Mutations in a minibinder against a DMP19 family protein

The target is a DMP19 family protein from Capnocytophaga.

Target sequence: MLPEIQLSEIQEKAKQEDPMEFLFVFINAYIDLERQGADLTVSQQSLLAFNDMFREIFNGGSIQLIMNGCGERVFLSPLAESLEKWGAYNIADIVRKGKVLYEIHKEEIEGADDISDEEFEEFYEKYPEFDDLDQDYCDFMDDTEDSENIKQYIWEHLDEFAQVKKQ

Starting binder: SRLEEIRKQMERQQRYLAKRPRPQSEEEKEEAEEVVEEIVEESEGIEDENALDLLIARGVRELRRIKKKYEALAAQ

Backbone model:
């Protein structure tokens, strides 16, 4: 289902320095559609999974992402393929590497729900590869190349992402 | 309060980063604490959740940049 989005809002957010401003226009609409029980396309679900990565990794890293139950949508979906289609090759590589770690450790990490900060920190000491993944993600998001490429793809294929309205 | 929640979140990130892979120097710790205080101060009056998420992400990017800076200095 394609949400209706005002062209003026898309244009305004496209002017912002951080490409995430533009992406949030679509992400917010898809969150609302999902809450309403609407069917989401692969592209819409992939953008929601990209948002899961952004919010969770910058909030508490990839271990928090897994612990909060986002691992299935991020690592076991077509997200990496969607990102490659959109030109976000560096983040797609992060997703593929994270899938390996997720499949090895998910039962332990998901089973540790509602733990102390100290217990959470011990996961990073035990499995430091997650911190390496988080650092690489942060570096690529700081560069903005991948998020800018996603923005450009959406801008060039607006009909895939929304029913754009002119007022 | 909302400011208290943001401070706790940023301090959690700082503490978490400080434990790996090496002990944080006093200079690095002071730089990281300045980032935390700046993010908390900038968050005052922001009610939009997306804007807060972007602000927090900027703070975490700065904390990781500081970590990399001091890792590079330690390697010289």
């Amino acid at each position: 289902m394609l949400p209706e989005i005002q062209l003026s809002e898309i244009q305004e957010k496209a002017k912002q320095e951080d490409p995430m401003e533009f992406l949030f226009v679509f992400i917010n609409a898809y969150i609302d559609l999902e809450r309403q029980g609407a069917d989401l396309t692969v592209s819409q679900q992939s953008l929601l999974a990209f948002n899961d990565m952004f919010r969770e990794i910058f909030n508490g890293g990839s271990i928090q992402l897994i612990m909060n139950g986002c691992g299935e949508r991020v690592f076991l979906s077509p997200l990496a393929e969607s990102l490659e289609k959109w030109g976000a090759y560096n983040i797609a590589d992060i997703v593929r590497k994270g899938k390996v770690l997720y499949e090895i450790h998910k039962e332990e990490i998901e089973g540790a729900d509602d733990i102390s900060d100290e217990e959470f920190e011990e996961f990073y000491e035990k499995y430091p590869e997650f911190d390496d993944l988080d650092q690489d993600y942060c570096d690529f998001m700081d560069d903005t190349e991948d998020s800018e490429n996603i923005k450009q793809y959406i801008w060039e294929h607006l009909d895939e992402f929304a029913q754009v309205k002119k007022q | 309060s909302r400011l208290e929640e943001i401070r706790k979140q940023m301090e959690r990130q700082q503490r978490y980063l400080a434990k790996r892979p090496r002990p944080q120097s006093e200079e690095e710790k002071e730089e990281a604490e300045e980032v935390v205080e700046e993010i908390v101060e900038e968050s005052e009056g922001i009610e939009d959740e997306n804007a807060l998420d972007l602000l927090i992400a900027r703070g975490v990017r700065e904390l990781r940049r500081i970590k990399k800076k001091y890792e590079a200095l330690a390697a010289q």

Every structure and every effect on binding described here comes from computation, not experiment.

1. We begin with the starting binder as our template, meaning the best design so far, and mutate Tyr16 to Phe and Lys19 to Gln in helix 1. Tyr16 rests against target Tyr124, and Lys19 forms a salt bridge with target Glu121. The binding outlook is likely neutral, so the template stays. Phe16 meets the target's Phe120, Glu121 and Tyr124, while Gln19 only grazes its Glu121 and Glu125. Perhaps the wider ring contact offsets the lost salt bridge, or perhaps neither matters much.

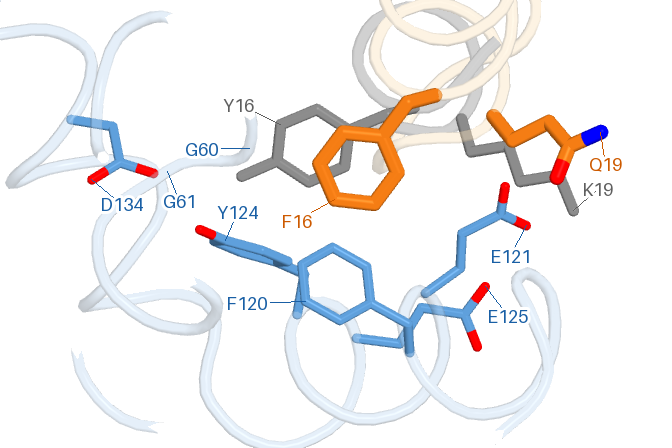
Tyr16 to Phe and Lys19 to Gln near target Phe120, Glu121, Tyr124 and Glu125, with old side chains in gray, new ones in orange and target residues in blue. Here and below, any dashes link polar atoms that lie close in one sampled model; the text counts only contacts that most of the models share.

2. Now we pair Tyr16 to Phe with Val60 to Lys. Tyr16 touches target Tyr124, and Val60, in helix 3, sits against target Phe58. In this mutant, predicted binding is greatly diminished. The model cannot place the binder reliably, so we have no new contacts to inspect. Since Phe16 is tolerated in the first mutant, suspicion falls on the lysine, which would bring a charge into a hydrophobic contact.

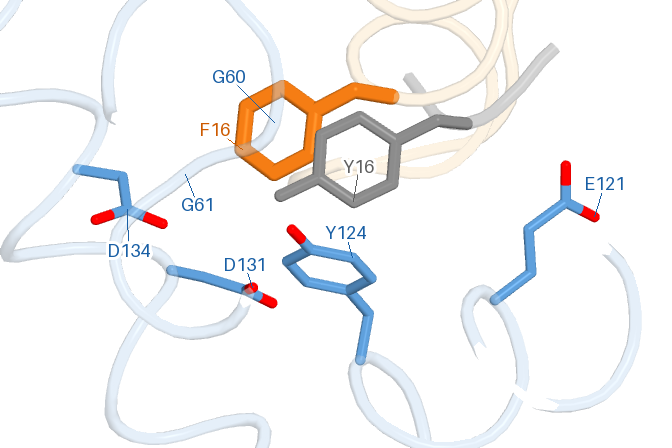
Tyr16 to Phe, with target Glu121, Tyr124 and Asp131.

3. Next come Gln9 to Leu and Leu54 to Arg. Gln9, in helix 1, just brushes target Asn59, whereas Leu54, in helix 3, nestles among the target's Met20, Glu21, Phe24 and Phe54. Note that the pair is expected to weaken the complex severely. No dependable binding arrangement emerges. A long, charged arginine probably fits poorly in that mostly nonpolar patch, although we cannot separate the two mutations.

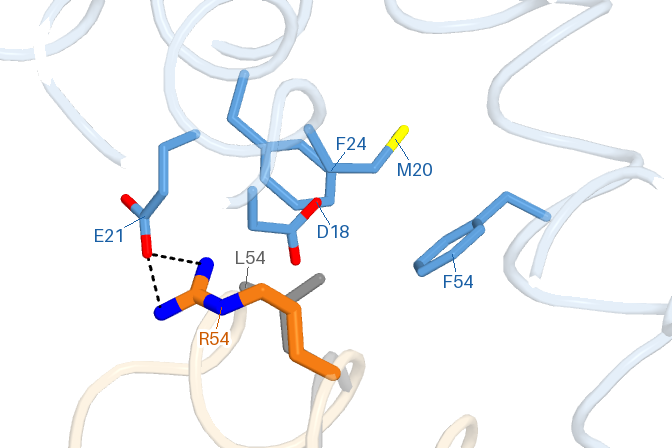
Leu54 to Arg, with target Met20, Glu21, Phe24 and Phe54.

4. Here we mutate Gln13 to Phe and Arg61 to Ala. Gln13, in helix 1, hydrogen-bonds to the backbone of target Asn59, and Arg61, in helix 3, lies along target Phe58 and Asp142. The combination sharply weakens predicted binding, and the binder's position becomes uncertain. Phenylalanine cannot make that hydrogen bond, and alanine is probably too short to cover the target's ring. Either loss could be responsible.

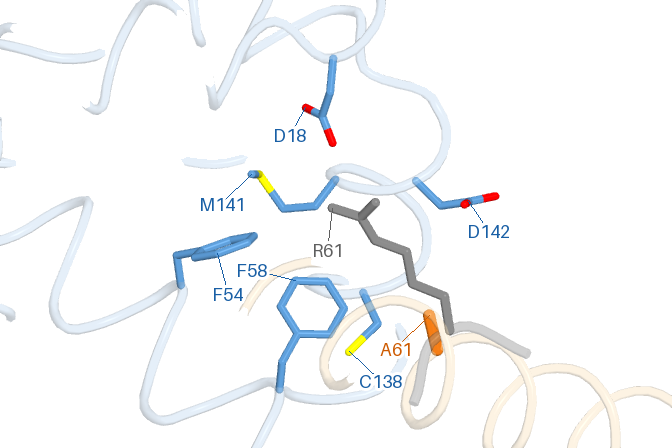
Arg61 to Ala, with target Phe58, Met141 and Asp142.

5. Consider Arg15 to Ala together with Arg64 to Gln. Arg15, in helix 1, forms salt bridges with target Asp117 and Glu121. Arg64, in helix 3, pairs with the target's Asp131, hydrogen-bonds to its Gln135, and lies against its Asp134 and Cys138. Relative to the template, this mutant is likely very detrimental to binding. We get no trustworthy complex, plausibly because both mutations withdraw positive charge from an acidic surface.

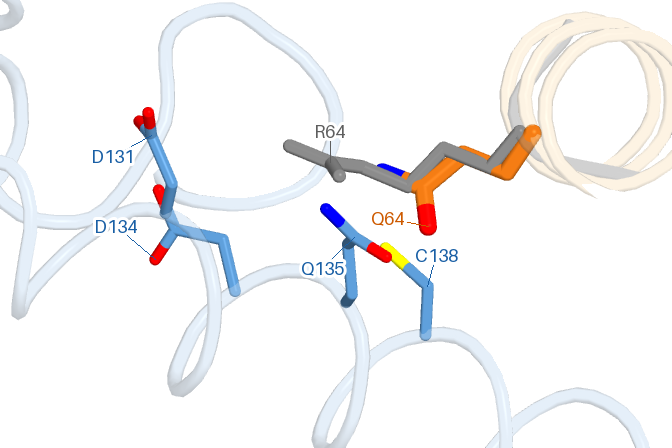
Arg64 to Gln, with target Asp131, Asp134, Gln135 and Cys138.

6. We turn to Gln9 to Arg, where the original side chain makes only glancing contact with target Asn59. This likely leaves complex formation unaffected, and we keep the template. The arginine does hydrogen-bond to that asparagine, but a bond at the edge of an interface competes with water and may be worth little.

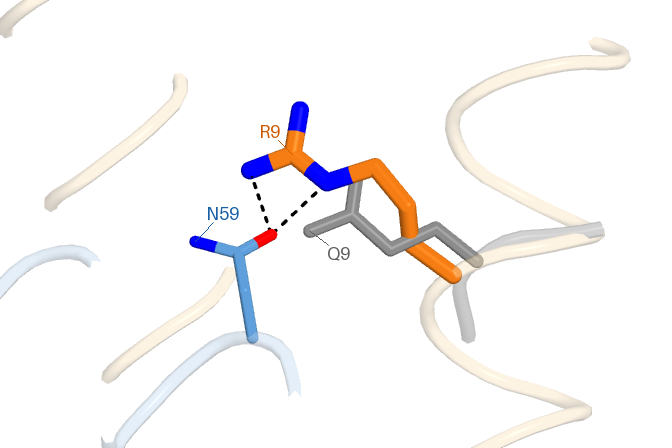
Gln9 to Arg, with target Asn59.

7. Take Arg64 to His on its own, replacing the side chain that reaches target Asp131, Asp134, Gln135 and Cys138. The binding outlook is likely strongly negative. The model finds no convincing way to dock the binder, and this time a single mutation is responsible. Histidine is shorter and mostly uncharged at neutral pH, so it presumably cannot maintain the salt bridge to the target's Asp131.

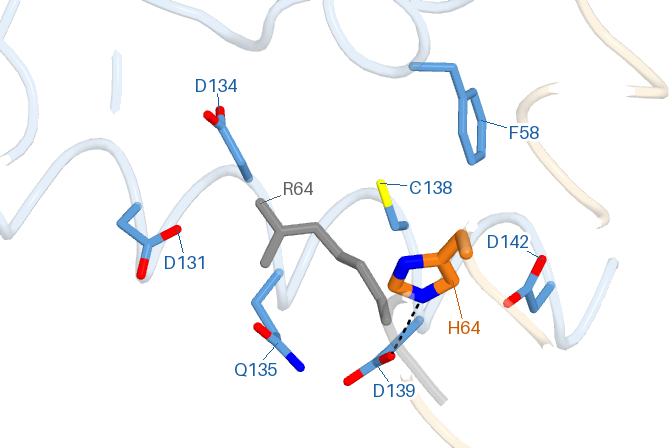
Arg64 to His, with target Asp131, Asp134, Gln135 and Cys138.

8. This mutant combines Asp53 to Glu and Arg64 to Lys, both in helix 3. Asp53 forms a salt bridge with target Arg55, and Arg64 with target Asp131. Predicted binding is greatly diminished, with no reliable placement of the binder. Both charges are conserved, so geometry probably matters. Lysine lacks arginine's flat guanidinium group, which can donate hydrogen bonds in several directions, though the longer glutamate may share the blame.

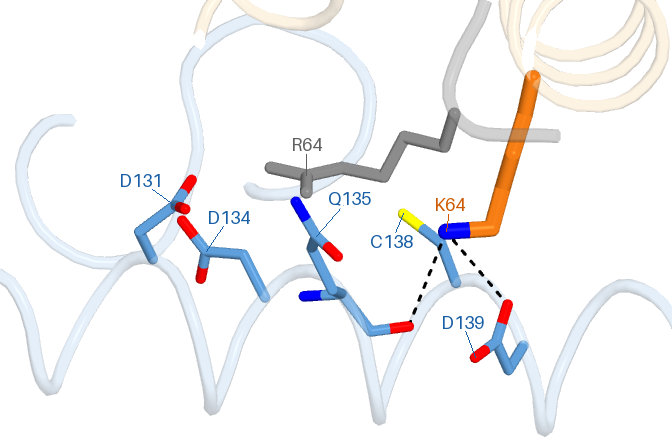
Arg64 to Lys, with target Asp131, Asp134, Gln135 and Cys138.

9. Now we combine Tyr16 to Phe with Arg61 to Met. Tyr16 leans on target Tyr124, and Arg61 on target Phe58 and Asp142. These mutations are expected to strengthen the complex greatly, and the mutant becomes our template. Phe16 contacts the target's Asp117, Phe120 and Glu121. Met61 keeps the arginine's partners and adds target Met141, while binder Gln13 gains a hydrogen bond to the backbone of target Phe58. Methionine plausibly suits this patch because it is nonpolar and has the reach that alanine lacks, but the gain belongs to the pair.

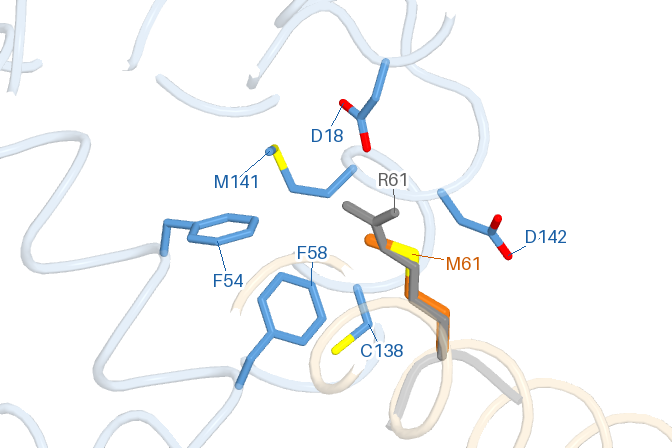
Arg61 to Met, with target Phe58, Cys138, Met141 and Asp142.

10. Next is Leu54 to Val. In this template, the leucine touches target Asp18, Met20, Glu21, Phe24 and Phe54. The mutation weakens predicted binding, so we keep leucine. Of those target residues, valine reaches only Asp18. Binder Gln13 also loses its bond to target Phe58, although binder Arg15 gains a salt bridge with target Glu121. Being hydrophobic is apparently not enough here: the side chain must also fill the space.

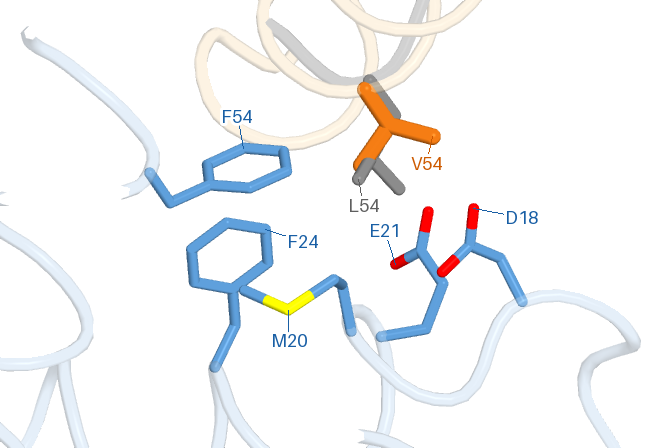
Leu54 to Val, with target Asp18, Met20, Glu21, Phe24 and Phe54.

11. We try Gln9 to Arg in the current template, where the glutamine still only skims target Asn59. Relative to that template, the mutation is likely neutral for binding, and we leave it out. The arginine again hydrogen-bonds to the target's Asn59, which suggests that this bond adds little in either background.

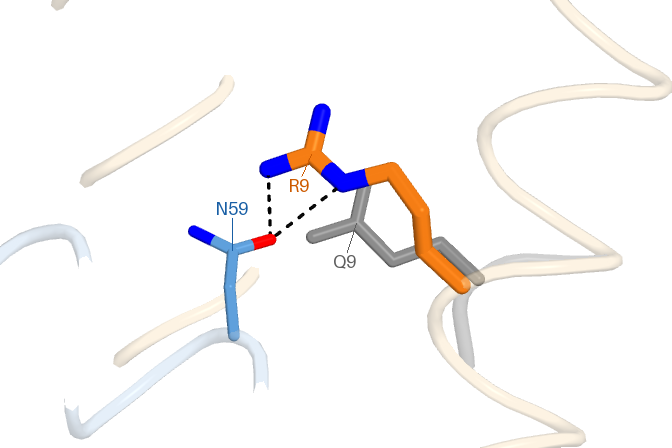
Gln9 to Arg, beside target Asn59.

12. Here the mutation is Arg64 to Pro. The arginine still pairs with target Asp131 and hydrogen-bonds to target Gln135. This change likely disfavors complex formation strongly, and no credible docked structure results. Proline offers neither interaction and, lacking a backbone amide hydrogen, may also distort helix 3.

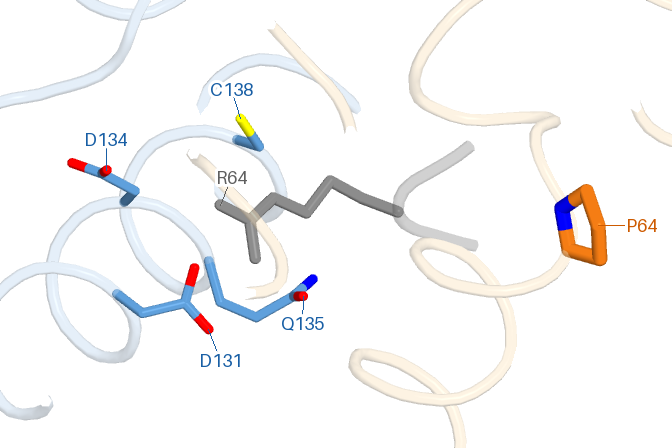
Arg64 to Pro, laid onto the template's pose, with target Asp131, Asp134, Gln135 and Cys138.

13. Consider Gln13 to Tyr with Lys67 to Arg. Gln13 hydrogen-bonds to the backbone of target Phe58 and Asn59, and Lys67, in helix 3, forms a salt bridge with target Asp131. The binding outlook is likely positive, and both mutations enter the template. Tyr13 gives up those hydrogen bonds and rests against target Asn59. Arg67 keeps the salt bridge and adds a hydrogen bond to target Gln135. Binder Phe16, meanwhile, shifts from the target's Asp117 and Phe120 toward its Tyr124. The larger ring or the added bond could help, but we cannot apportion the credit.

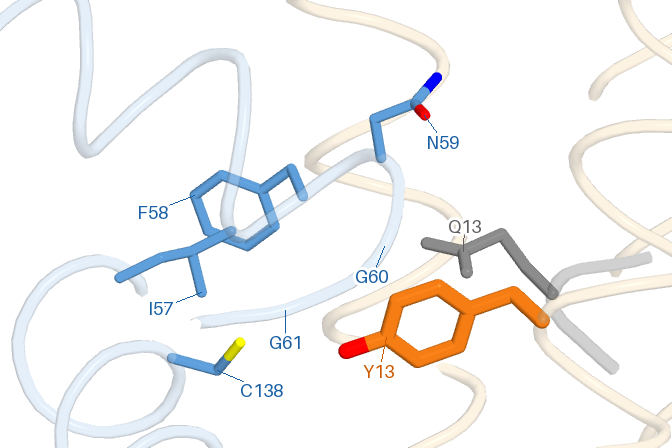
Gln13 to Tyr, with target Phe58, Asn59, Gly60 and Gly61.

14. Now we mutate Lys19 to Tyr and Arg64 to Gln, whose original side chains form salt bridges with target Glu121 and Asp131, respectively. Predicted binding is diminished, so the template stands. Tyr19 lies against target Tyr124 and Glu125. Gln64 still touches the target's Cys138 and hydrogen-bonds to its Gln135, but both salt bridges are gone. Given the other mutants at position 64, losing that arginine is the likelier cause.

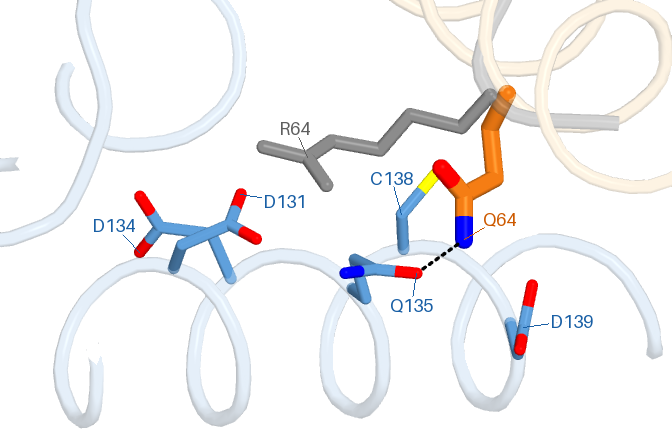
Arg64 to Gln, with target Asp131, Gln135, Cys138 and Asp139.

15. We move to Asp53 to Ile, replacing the salt-bridge partner of target Arg55. This mutation is expected to strengthen the complex, and we carry it forward. Ile53 sits against the target's Phe54 and Arg55. Elsewhere, binder Gln9 gains a hydrogen bond to target Gln64, binder Arg12 and Arg15 lose their salt bridges to target Asp117, and binder Arg2 comes close to the like charge of target Arg55. Extending the hydrophobic patch beside binder Leu54 seems to outweigh these electrostatic costs.

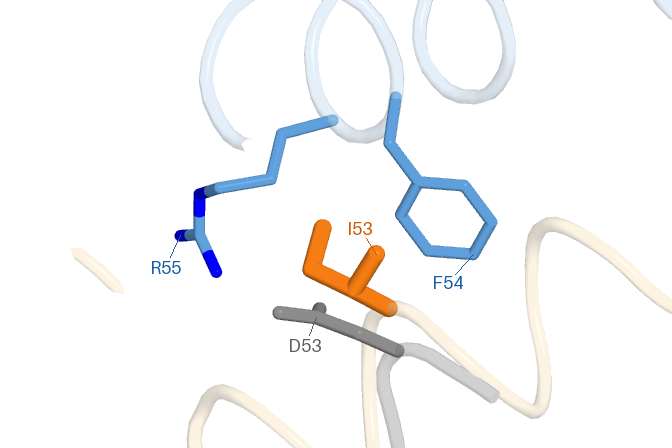
Asp53 to Ile, with target Phe54 and Arg55.

16. Take Tyr13 to Phe, which removes only a hydroxyl group. In this template, the tyrosine is surrounded by target Phe58, Asn59, Gly60, Gly61, Phe120 and Tyr124. The mutation sharply weakens predicted binding, and we keep tyrosine. The binder shifts, leaving Phe13 in faint contact with the target's Phe58 and Asn59. Binder Phe16 moves onto target Gly60 and Phe120, and binder Gln9 loses target Gln64. A polar tip may help seat residue 13, but the template shows no hydrogen bond from the hydroxyl, so the contacts do not fully explain the loss.

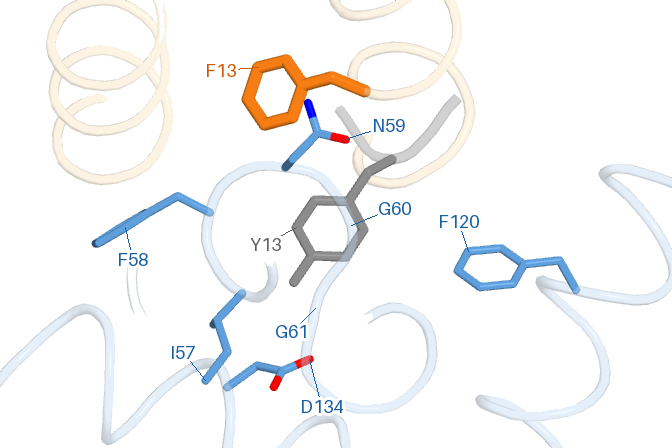
Tyr13 to Phe, with target Phe58, Asn59, Gly60, Gly61 and Phe120.

17. Next is Arg67 to Tyr, where the arginine forms a salt bridge with target Asp131. Relative to the template, this is likely neutral for binding, and we do not adopt it. Tyr67 only brushes target Gln135, and binder Arg64 loses its hydrogen bond to that residue. The salt bridge from position 67 looks dispensable, perhaps because binder Arg64 pairs with the same aspartate.

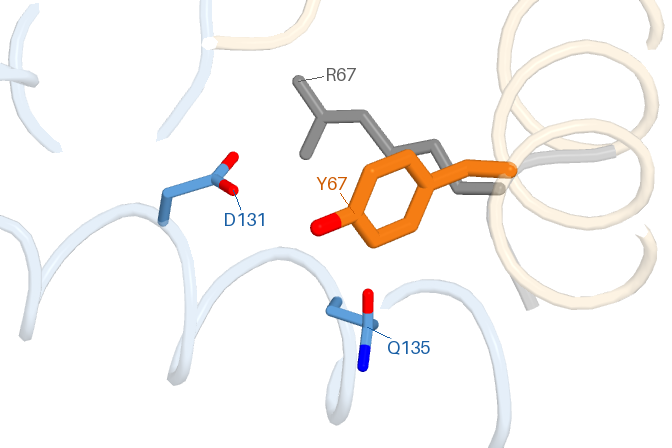
Arg67 to Tyr, with target Asp131 and Gln135.

18. We mutate Arg12 to Phe in helix 1. The arginine hydrogen-bonds to target Gln64 and lies against target Asp117 and Phe120. This likely leaves complex formation unaffected, so the template stays. Phe12 retains the contacts with the target's Asp117 and Phe120. Binder Ile6 gains a backbone hydrogen bond to target Asn59, while binder Lys19 loses its salt bridge to target Glu121. These small exchanges appear to cancel.

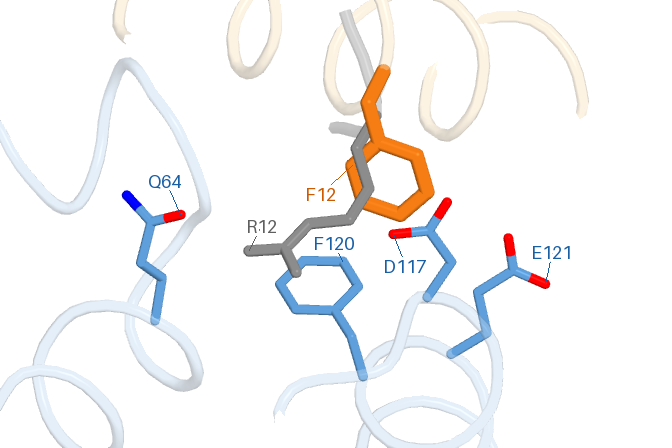
Arg12 to Phe, with target Gln64, Asp117, Phe120 and Glu121.

The best design overall is mutant 15, which carries Gln13 to Tyr, Tyr16 to Phe, Asp53 to Ile, Arg61 to Met and Lys67 to Arg. Its interface is modelled with confidence, and it is predicted to bind far better than the starting binder.

Final binder: SRLEEIRKQMERYQRFLAKRPRPQSEEEKEEAEEVVEEIVEESEGIEDENALILLIARGVMELRRIRKKYEALAAQ

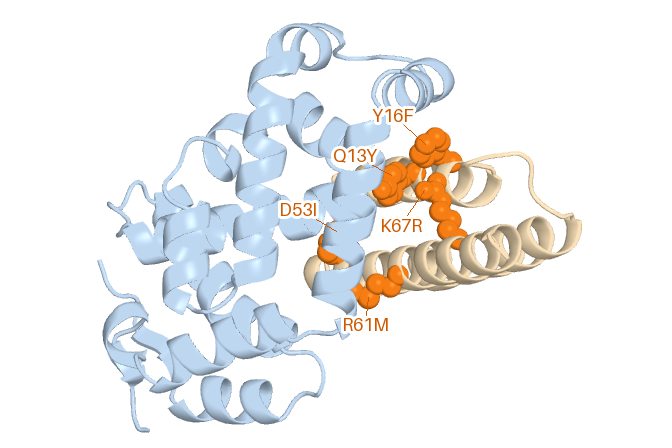
The whole final complex, with the target in pale blue, the binder in pale orange and the side chains that differ from the start as orange spheres.

So what does this target want from a binder? The predictions favor a hydrophobic face on helix 3, with Ile53 and Leu54 against the patch around target Phe54, and Val60 and Met61 against target Phe58. They favor arginine at binder position 64, reaching the target's Asp131 and Gln135, since every mutant that replaces it fares worse. In helix 1, they favor Tyr13 beside the target's Asn59, Gly60 and Gly61, with an aromatic ring at position 16 near target Tyr124.

Binder positions 9, 12 and 67 each accept the single substitution tested there, with little predicted change. The models argue against shortening Leu54, removing the hydroxyl of Tyr13 or replacing Arg64. Less firmly, because these mutations come in pairs, they also argue against a positive charge at binder position 54 or 60 and against trimming position 61 to alanine.